The target is a lipocalin-like domain-containing protein from Cyclobacteriaceae, or possibly one domain of it.

Target sequence: MNRLPLFILILGLFSCNLDGNETSPSTNISVAELTEDLVQNSGLRVVQFIEDGVDETSDYTGFIFNFSTDGRVTATRNDQVVSGTYRVFRDDGETELAMIFPANSVLNEFTDDWYFRGKTNNRITFEDDDPDDDLDRIVFEY

Starting design, a 67-residue minibinder: QKDNIINFGGGPLMTKEELISLVENSVEYIKKHPDSEGHKEMFRTIYEEFGDEFDDELKEEAEKVLQ

Here is the predicted structure of the unmutated complex.
């Protein structure tokens, strides 16, 4: 029977909680869960984009992001379509969203390793892996 | 031949020029962040799927960053 993937995830979460891990909720999201959040919530909007401590959100207002299961991401605004690729990845206890867009596109600044920082019912927050620099942040809303 | 559009497996189409710009951006990113395993693995998949679209110089750079 090939109907047990969700059940296996539930059991794995219970086991991890019993291993004495300290409370660090942002680092507990799995690759599968974050990927599902991105793919299943079609029409993600950028409600905050900060680069080097500067709020640049207005440059990206109106883009709608769609993540596909095959590793492709598209962003559409009016008649603009920008295509890139993404990968959700665990590295050293962190879950991250790697994205790459064409250098000559308006979304070049989204090319980065974006570390998962948290989610709400309708928002997902990512930050850059560079703790020595000013804040870099994306907040998607769905 | 007359179609320079690259089809990303049922997703939105990308022109060859856009694909090459993305690939060049990925190579530059990996050069600056050689410890980014996420970008390296993502780029390796792109190179395996679309490497035939690259010219010889870009293939050489791609193989260097994937070492």
């Amino acid at each position: 029977m090939n109907r047990l993937p969700l059940f296996i995830l539930i059991l794995g979460l219970f086991s991890c909680n019993l291993d004495g891990n300290e409370t660090s909720p942002s680092t507990n999201i799995s690759v599968a869960e974050l990927t599902e959040d991105l793919v299943q919530n079609s029409g993600l909007r950028v409600v905050q984009f900060i680069e080097d401590g500067v709020d640049e959100t207005s440059d990206y207002t109106g883009f709608i992001f769609n993540f596909s299961t095959d590793g492709r991401v598209t962003a559409t605004r009016n008649d603009q379509v920008v295509s890139g690729t993404y990968r959700v990845f665990r590295d050293d206890g962190e879950t991250e969203l790697a994205m790459i867009f064409p250098a000559n596109s308006v979304l070049n600044e989204f090319t980065d390793d974006w570390y998962f920082r948290g989610k709400t019912n309708n928002r997902i927050t990512f930050e850059d892996d560079d703790p020595d620099d000013d804040l870099d942040r994306i907040v998607f809303e769905y | 031949q007359k179609d320079n559009i690259i089809n990303f497996g049922g997703g939105p189409l990308m022109t060859k020029e856009e694909l090459i710009s993305l690939v060049e951006n990925s190579v530059e990113y990996i050069k600056k962040h050689p410890d980014s395993e996420g970008h390296k693995e993502m780029f390796r998949t792109i190179y395996e799927e679309f490497g035939d679209e690259f010219d010889d110089e870009l293939k050489e750079e791609a193989e260097k960053v994937l070492q």

The site spans strands carrying target R72, S83 to R87, F89, I100, D112 and D113, plus the loop from F101 to S105. The binder meets it with an early loop and two helices. All structures and binding changes here are computed, not measured. Each candidate adds binder mutations to the working design, the best so far.

Q: Which is predicted to bind more strongly, the starting design or a candidate with K16R and E18R?

A: The candidate, so it becomes the working design. In helix 1, E18 only grazes target P102, whereas R18 lies against P102 and S105, plausibly thanks to its longer reach. Position 16 makes no lasting contact either way.

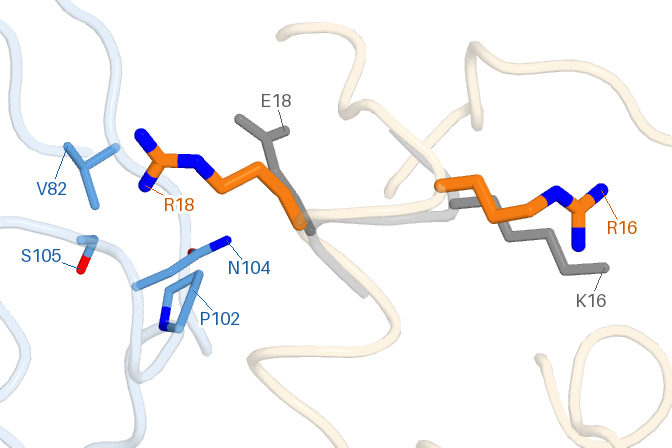
E18R and K16R near target P102 and S105, with old side chains gray, new ones orange and target residues blue. These views use one predicted model apiece and draw its polar contacts as dashes; only those that persist from model to model count as bonds in the text.

Q: What happens to predicted binding with L22I and N25S?

A: It gets much weaker, and the model cannot place the binder reliably. In helix 1, L22 covers target G84 and I100 to P102, while N25 hydrogen-bonds to target N108, T111 and the F101 backbone. Reshaping both may unsettle this patch.

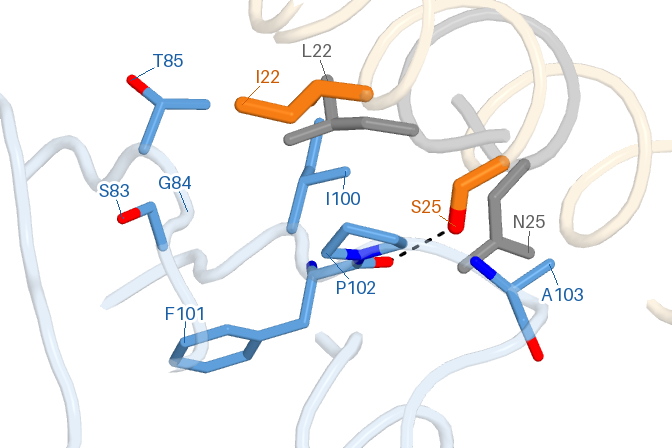
N25S and L22I near target G84, I100 and F101.

Q: In the model, do L22I and S26A tighten or loosen the complex?

A: They loosen it greatly, leaving no dependable pose. Binder L22 and S26 both rest on target I100. Branching one side chain nearer the backbone and trimming the other may spoil that fit.

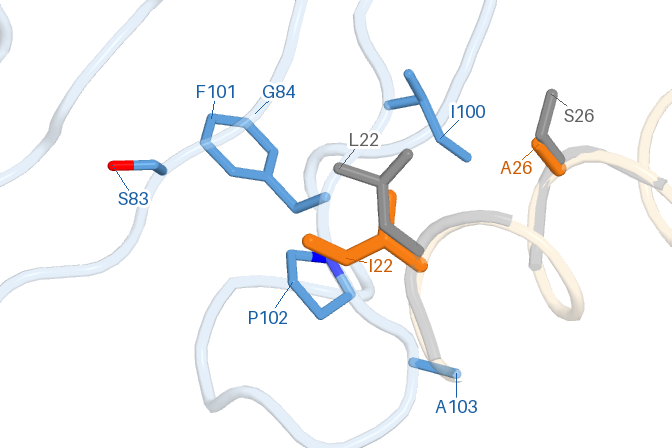
L22I and S26A, laid onto the earlier pose, near target I100 and P102.

Q: Do F8Q, E17L and N25V improve or worsen predicted binding?

A: They worsen it sharply, and the pose becomes uncertain. Binder loop residue F8 lies across target R72 and S83 to T85, while E17 only brushes target N104. Glutamine gives up the ring and valine cannot make N25's side-chain hydrogen bonds, but blame cannot be apportioned.

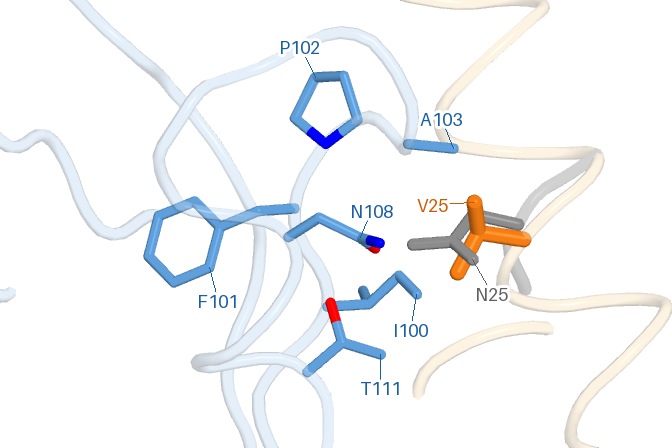
N25V, laid onto the earlier pose, near target F101, N108 and T111.

Q: Would N25S, S36N and H39M be expected to tighten or loosen the grip?

A: Tighten it, and all are carried forward. The smaller S25 hydrogen-bonds to the backbone of target F101 and A103, and loop residue N36 preserves the bond to target D113. In helix 2, M39 gives up histidine's hydrogen bonds but adds packing on target I100, a natural partner for a flexible, nonpolar chain. The credit belongs to the set.

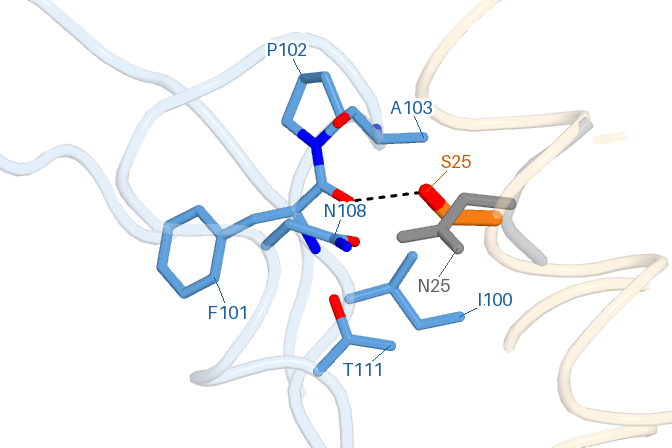
N25S near target F101, A103, N108 and T111.

Q: Which does the model favor, the working design or a candidate with S21E, L22A and E49R?

A: The working design, by far; the candidate finds no convincing pose. Binder S21 hydrogen-bonds to target A103 and N104, where glutamate may not fit. Alanine removes most of L22's packing surface, and E49R replaces a salt bridge to target R72 with like charges.

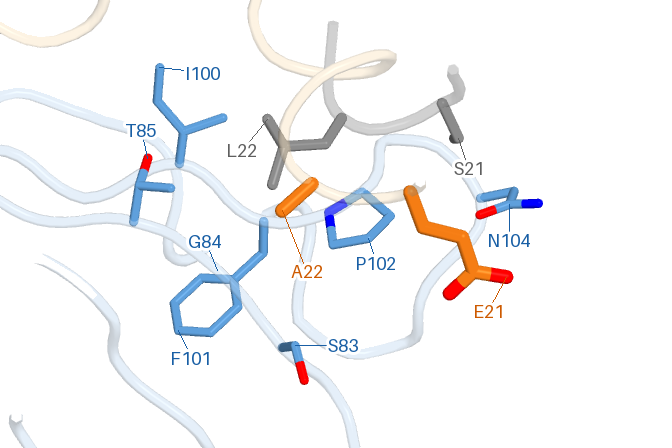
L22A and S21E near target I100, P102 and N104.

Q: How does predicted binding respond to Y29F and M42E?

A: It weakens greatly, with no trustworthy pose. Phenylalanine lacks the hydroxyl that binder Y29 offers target D112. M42, in helix 2, spreads over target T85 to R87 and A98 to I100, where burying a charged glutamate is probably costly.

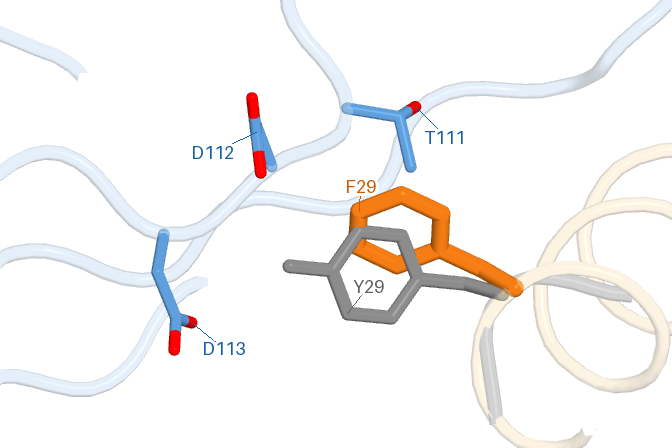
Y29F, laid onto the earlier pose, near target T111, D112 and D113.

Q: Is the modelled complex tighter or looser with G38V and T45D?

A: Tighter, and both join the working design. In helix 2, G38 hardly reaches target R87 and F89, while valine supplies a side chain that nestles against them. T45 has no lasting contact, but D45 forms a salt bridge with target R87, as binder E41 now does too. Packing and charge pairing may both contribute.

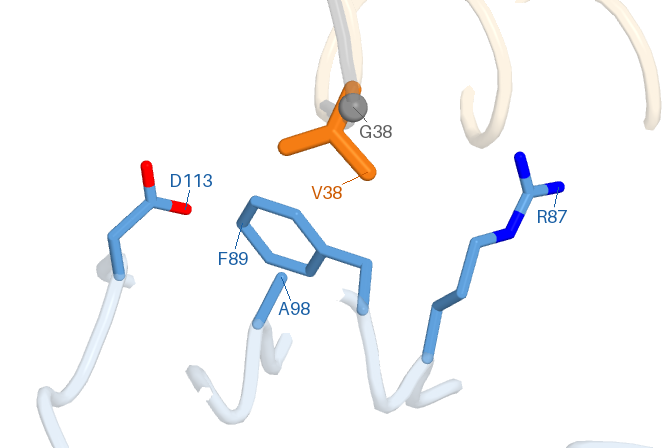
G38V near target R87 and F89.

Q: Is predicted binding better or worse with L22I, E28K and H33K?

A: Neither; it looks neutral, so the working design stands. I22 keeps target P102 but loses G84 and I100. Binder K28 makes no lasting contact and K33 merely skims target D112. Isoleucine is thus tolerated here, and its earlier failures may depend on the accompanying mutations or the older design.

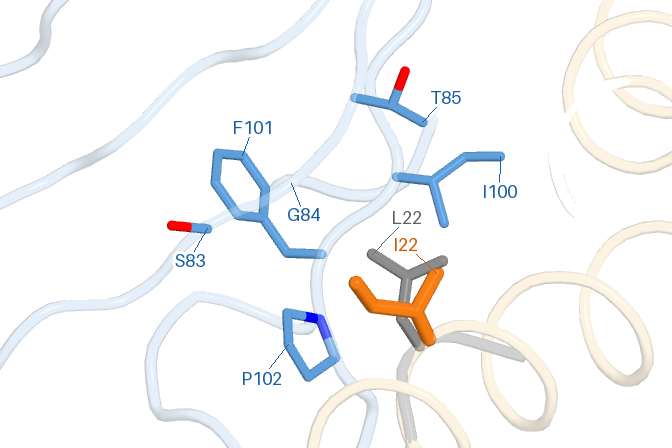
L22I near target G84, I100 and P102.

Q: Would I46L and F50H tighten or loosen the predicted grip?

A: Loosen it. Both helix 2 positions only graze target R72; afterward H50 still does, while L46 has no steady contact. Hydrogen bonds from binder G10 to target D70 and binder S25 to target T111 disappear, hinting at an indirect effect.

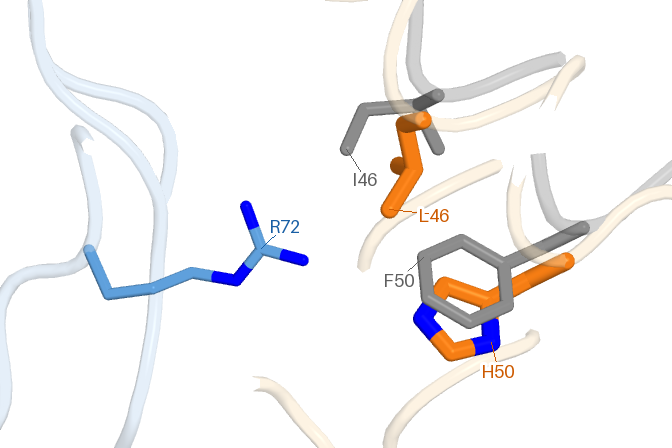
F50H and I46L near target R72.

Q: Between the working design and a candidate with E17L and S26V, which appears stronger in the model?

A: The working design, by a wide margin. V26 touches target I100 just as serine does, and L17 loses only a faint contact with target N104. These changes explain little, though the binder's early loop also rearranges, losing F8's backbone bond to target R72.

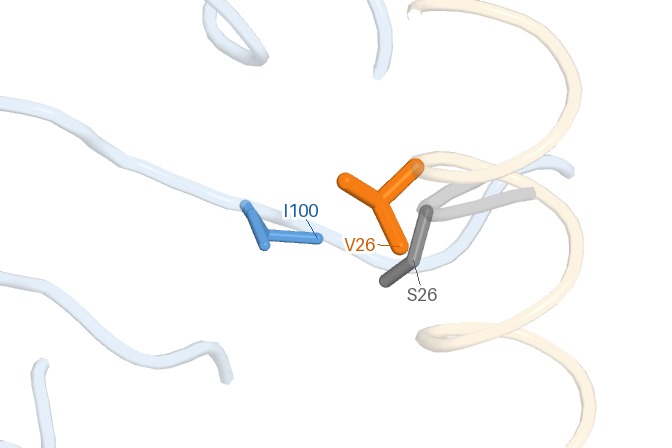
S26V near target I100.

Q: What do M14I and F50H do to predicted binding?

A: It gets weaker. Loop residue I14 still meets target S83 and H50 still skims target R72, but binder F8 loses its bond to R72 and P12 leaves target V81. F50H appears in both this setback and the one with I46L, making it suspect without isolating it.

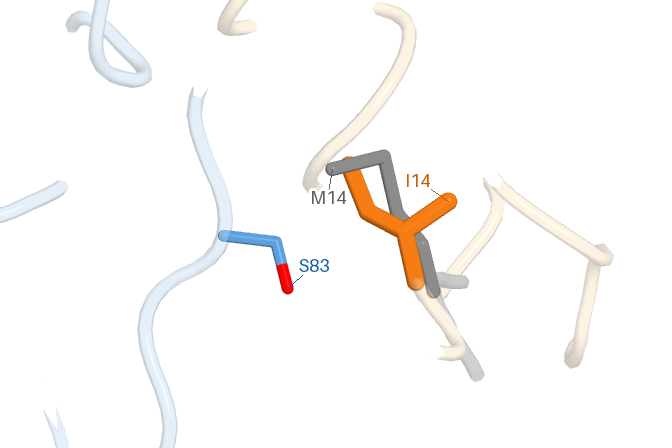
M14I near target S83.

Q: Computationally, do L22W and I46F tighten or loosen the complex?

A: They loosen it severely, and no reliable pose emerges. Tryptophan may be too bulky for leucine's place against target G84, I100 and P102. Binder position 46, scarcely touching target R72 beforehand, also grows and could add crowding.

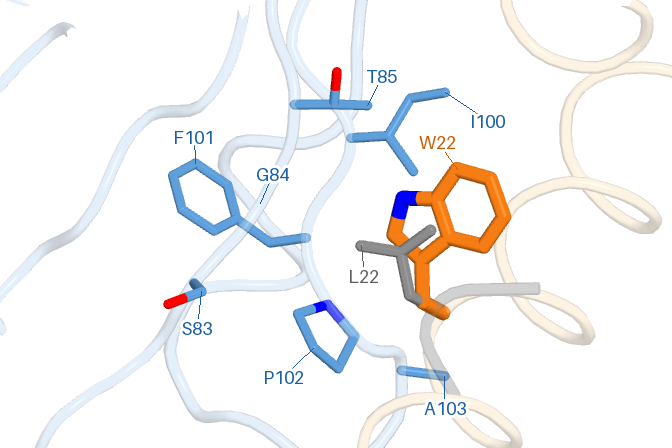
L22W, laid onto the earlier pose, near target G84, I100 and P102.

Q: Do F8Y and R18F help or hurt predicted binding?

A: They hurt it badly. Y8 only skirts target D70, R72 and T85, losing phenylalanine's packing and backbone bond. F18 rests on target S83 instead of P102, and its ring cannot reproduce the hydrogen bonds that arginine now makes to target N104.

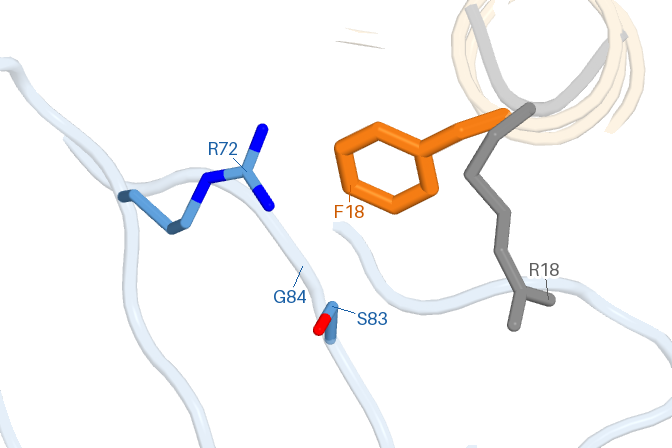
R18F, with the old binder laid onto the new pose, near target R72, S83 and G84.

Q: Should F8E and Y29S make the modelled grip tighter or looser?

A: Much looser. E8 makes no lasting contact, despite the opposite charge on target R72. S29 just grazes target I100 and T111, losing tyrosine's packing and its bond to target D112. Both positions seem to need the surface a ring provides.

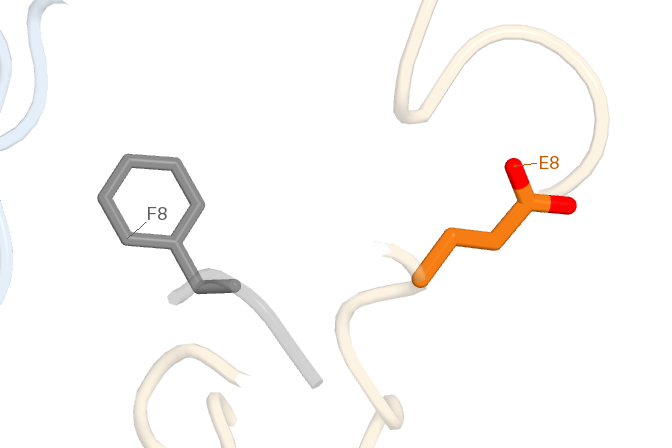
F8E, with the old binder laid onto the new pose and no target residue close enough to draw.

Q: How does a candidate with E17L and R18I rank against the working design in predicted binding?

A: The working design is far stronger. The pose shifts, L17 makes no steady contact, and I18 meets target S83 rather than P102 and N104. This echoes R18F and suggests that arginine's polar tip matters, although every candidate containing E17L also fares poorly.

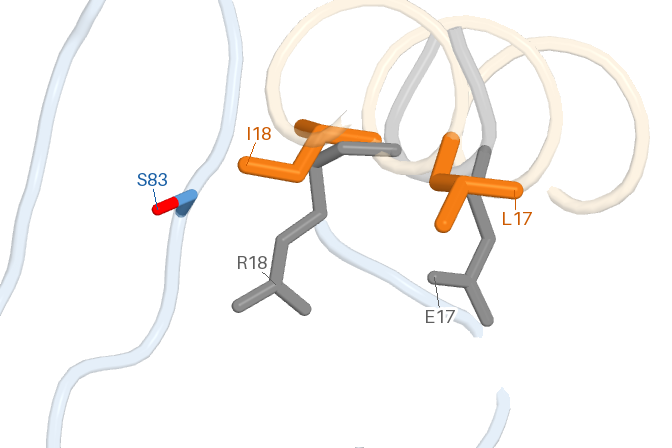
R18I and E17L, with the old binder laid onto the new pose, near target S83.

Q: Where does predicted binding go with Y29F and E41Q?

A: It is roughly unchanged, so neither is kept. F29 still lies on target T111 and D112 without the hydrogen bond, and Q41 gives up the salt bridge to target R87. Both links look dispensable here, which points to M42E as the likelier cause of the earlier Y29F and M42E result.

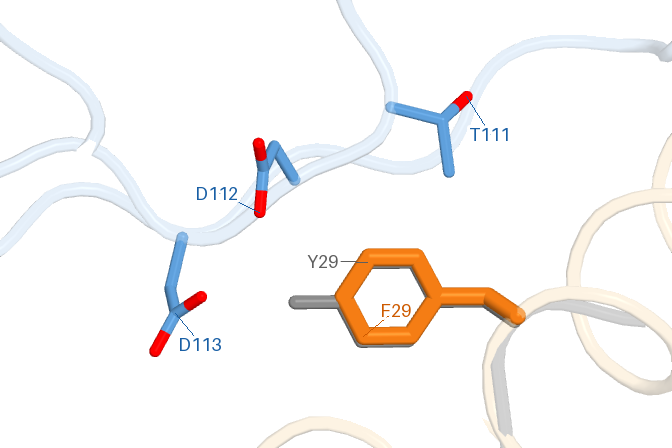
Y29F near target T111, D112 and D113.

The best design overall carries K16R, E18R, N25S, S36N, G38V, H39M and T45D. It is predicted to bind far better than the start, with a confidently modelled interface.

Final sequence: QKDNIINFGGGPLMTRERLISLVESSVEYIKKHPDNEVMKEMFRDIYEEFGDEFDDELKEEAEKVLQ

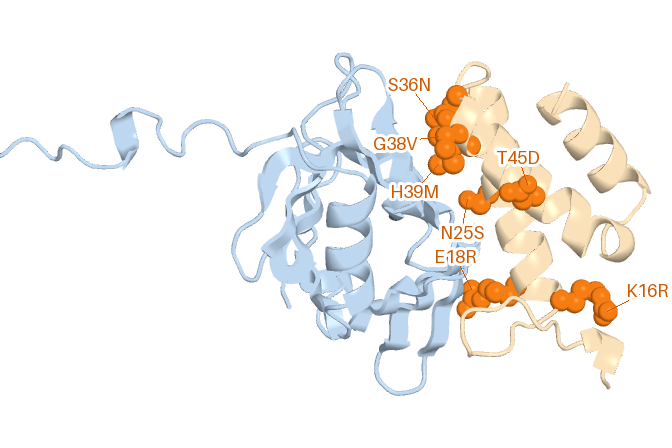
The final complex, with the target pale blue, the binder pale orange and side chains that differ from the start as orange spheres.

The predictions favor a nonpolar center, with binder L22, M39 and M42 around target I100 and V38 against target R87 and F89. They favor phenylalanine at binder position 8, over target R72, S83 and G84, and an aromatic ring at 29, with or without its hydroxyl. Along the target's F101 to N104 loop, they favor hydrogen-bonding side chains: arginine at 18 and small serines at 21 and 25. Binder N36 pairs with target D113, while acidic D45 and E49 complement target R87 and R72.

Since mutations arrive in groups, the cautions are inferences. The predictions argue against a tiny or very bulky residue at binder position 22, a charge at 42, a nonpolar residue at 18, or replacing F8. They also cast doubt on E17L and F50H, even though those positions scarcely reach the target.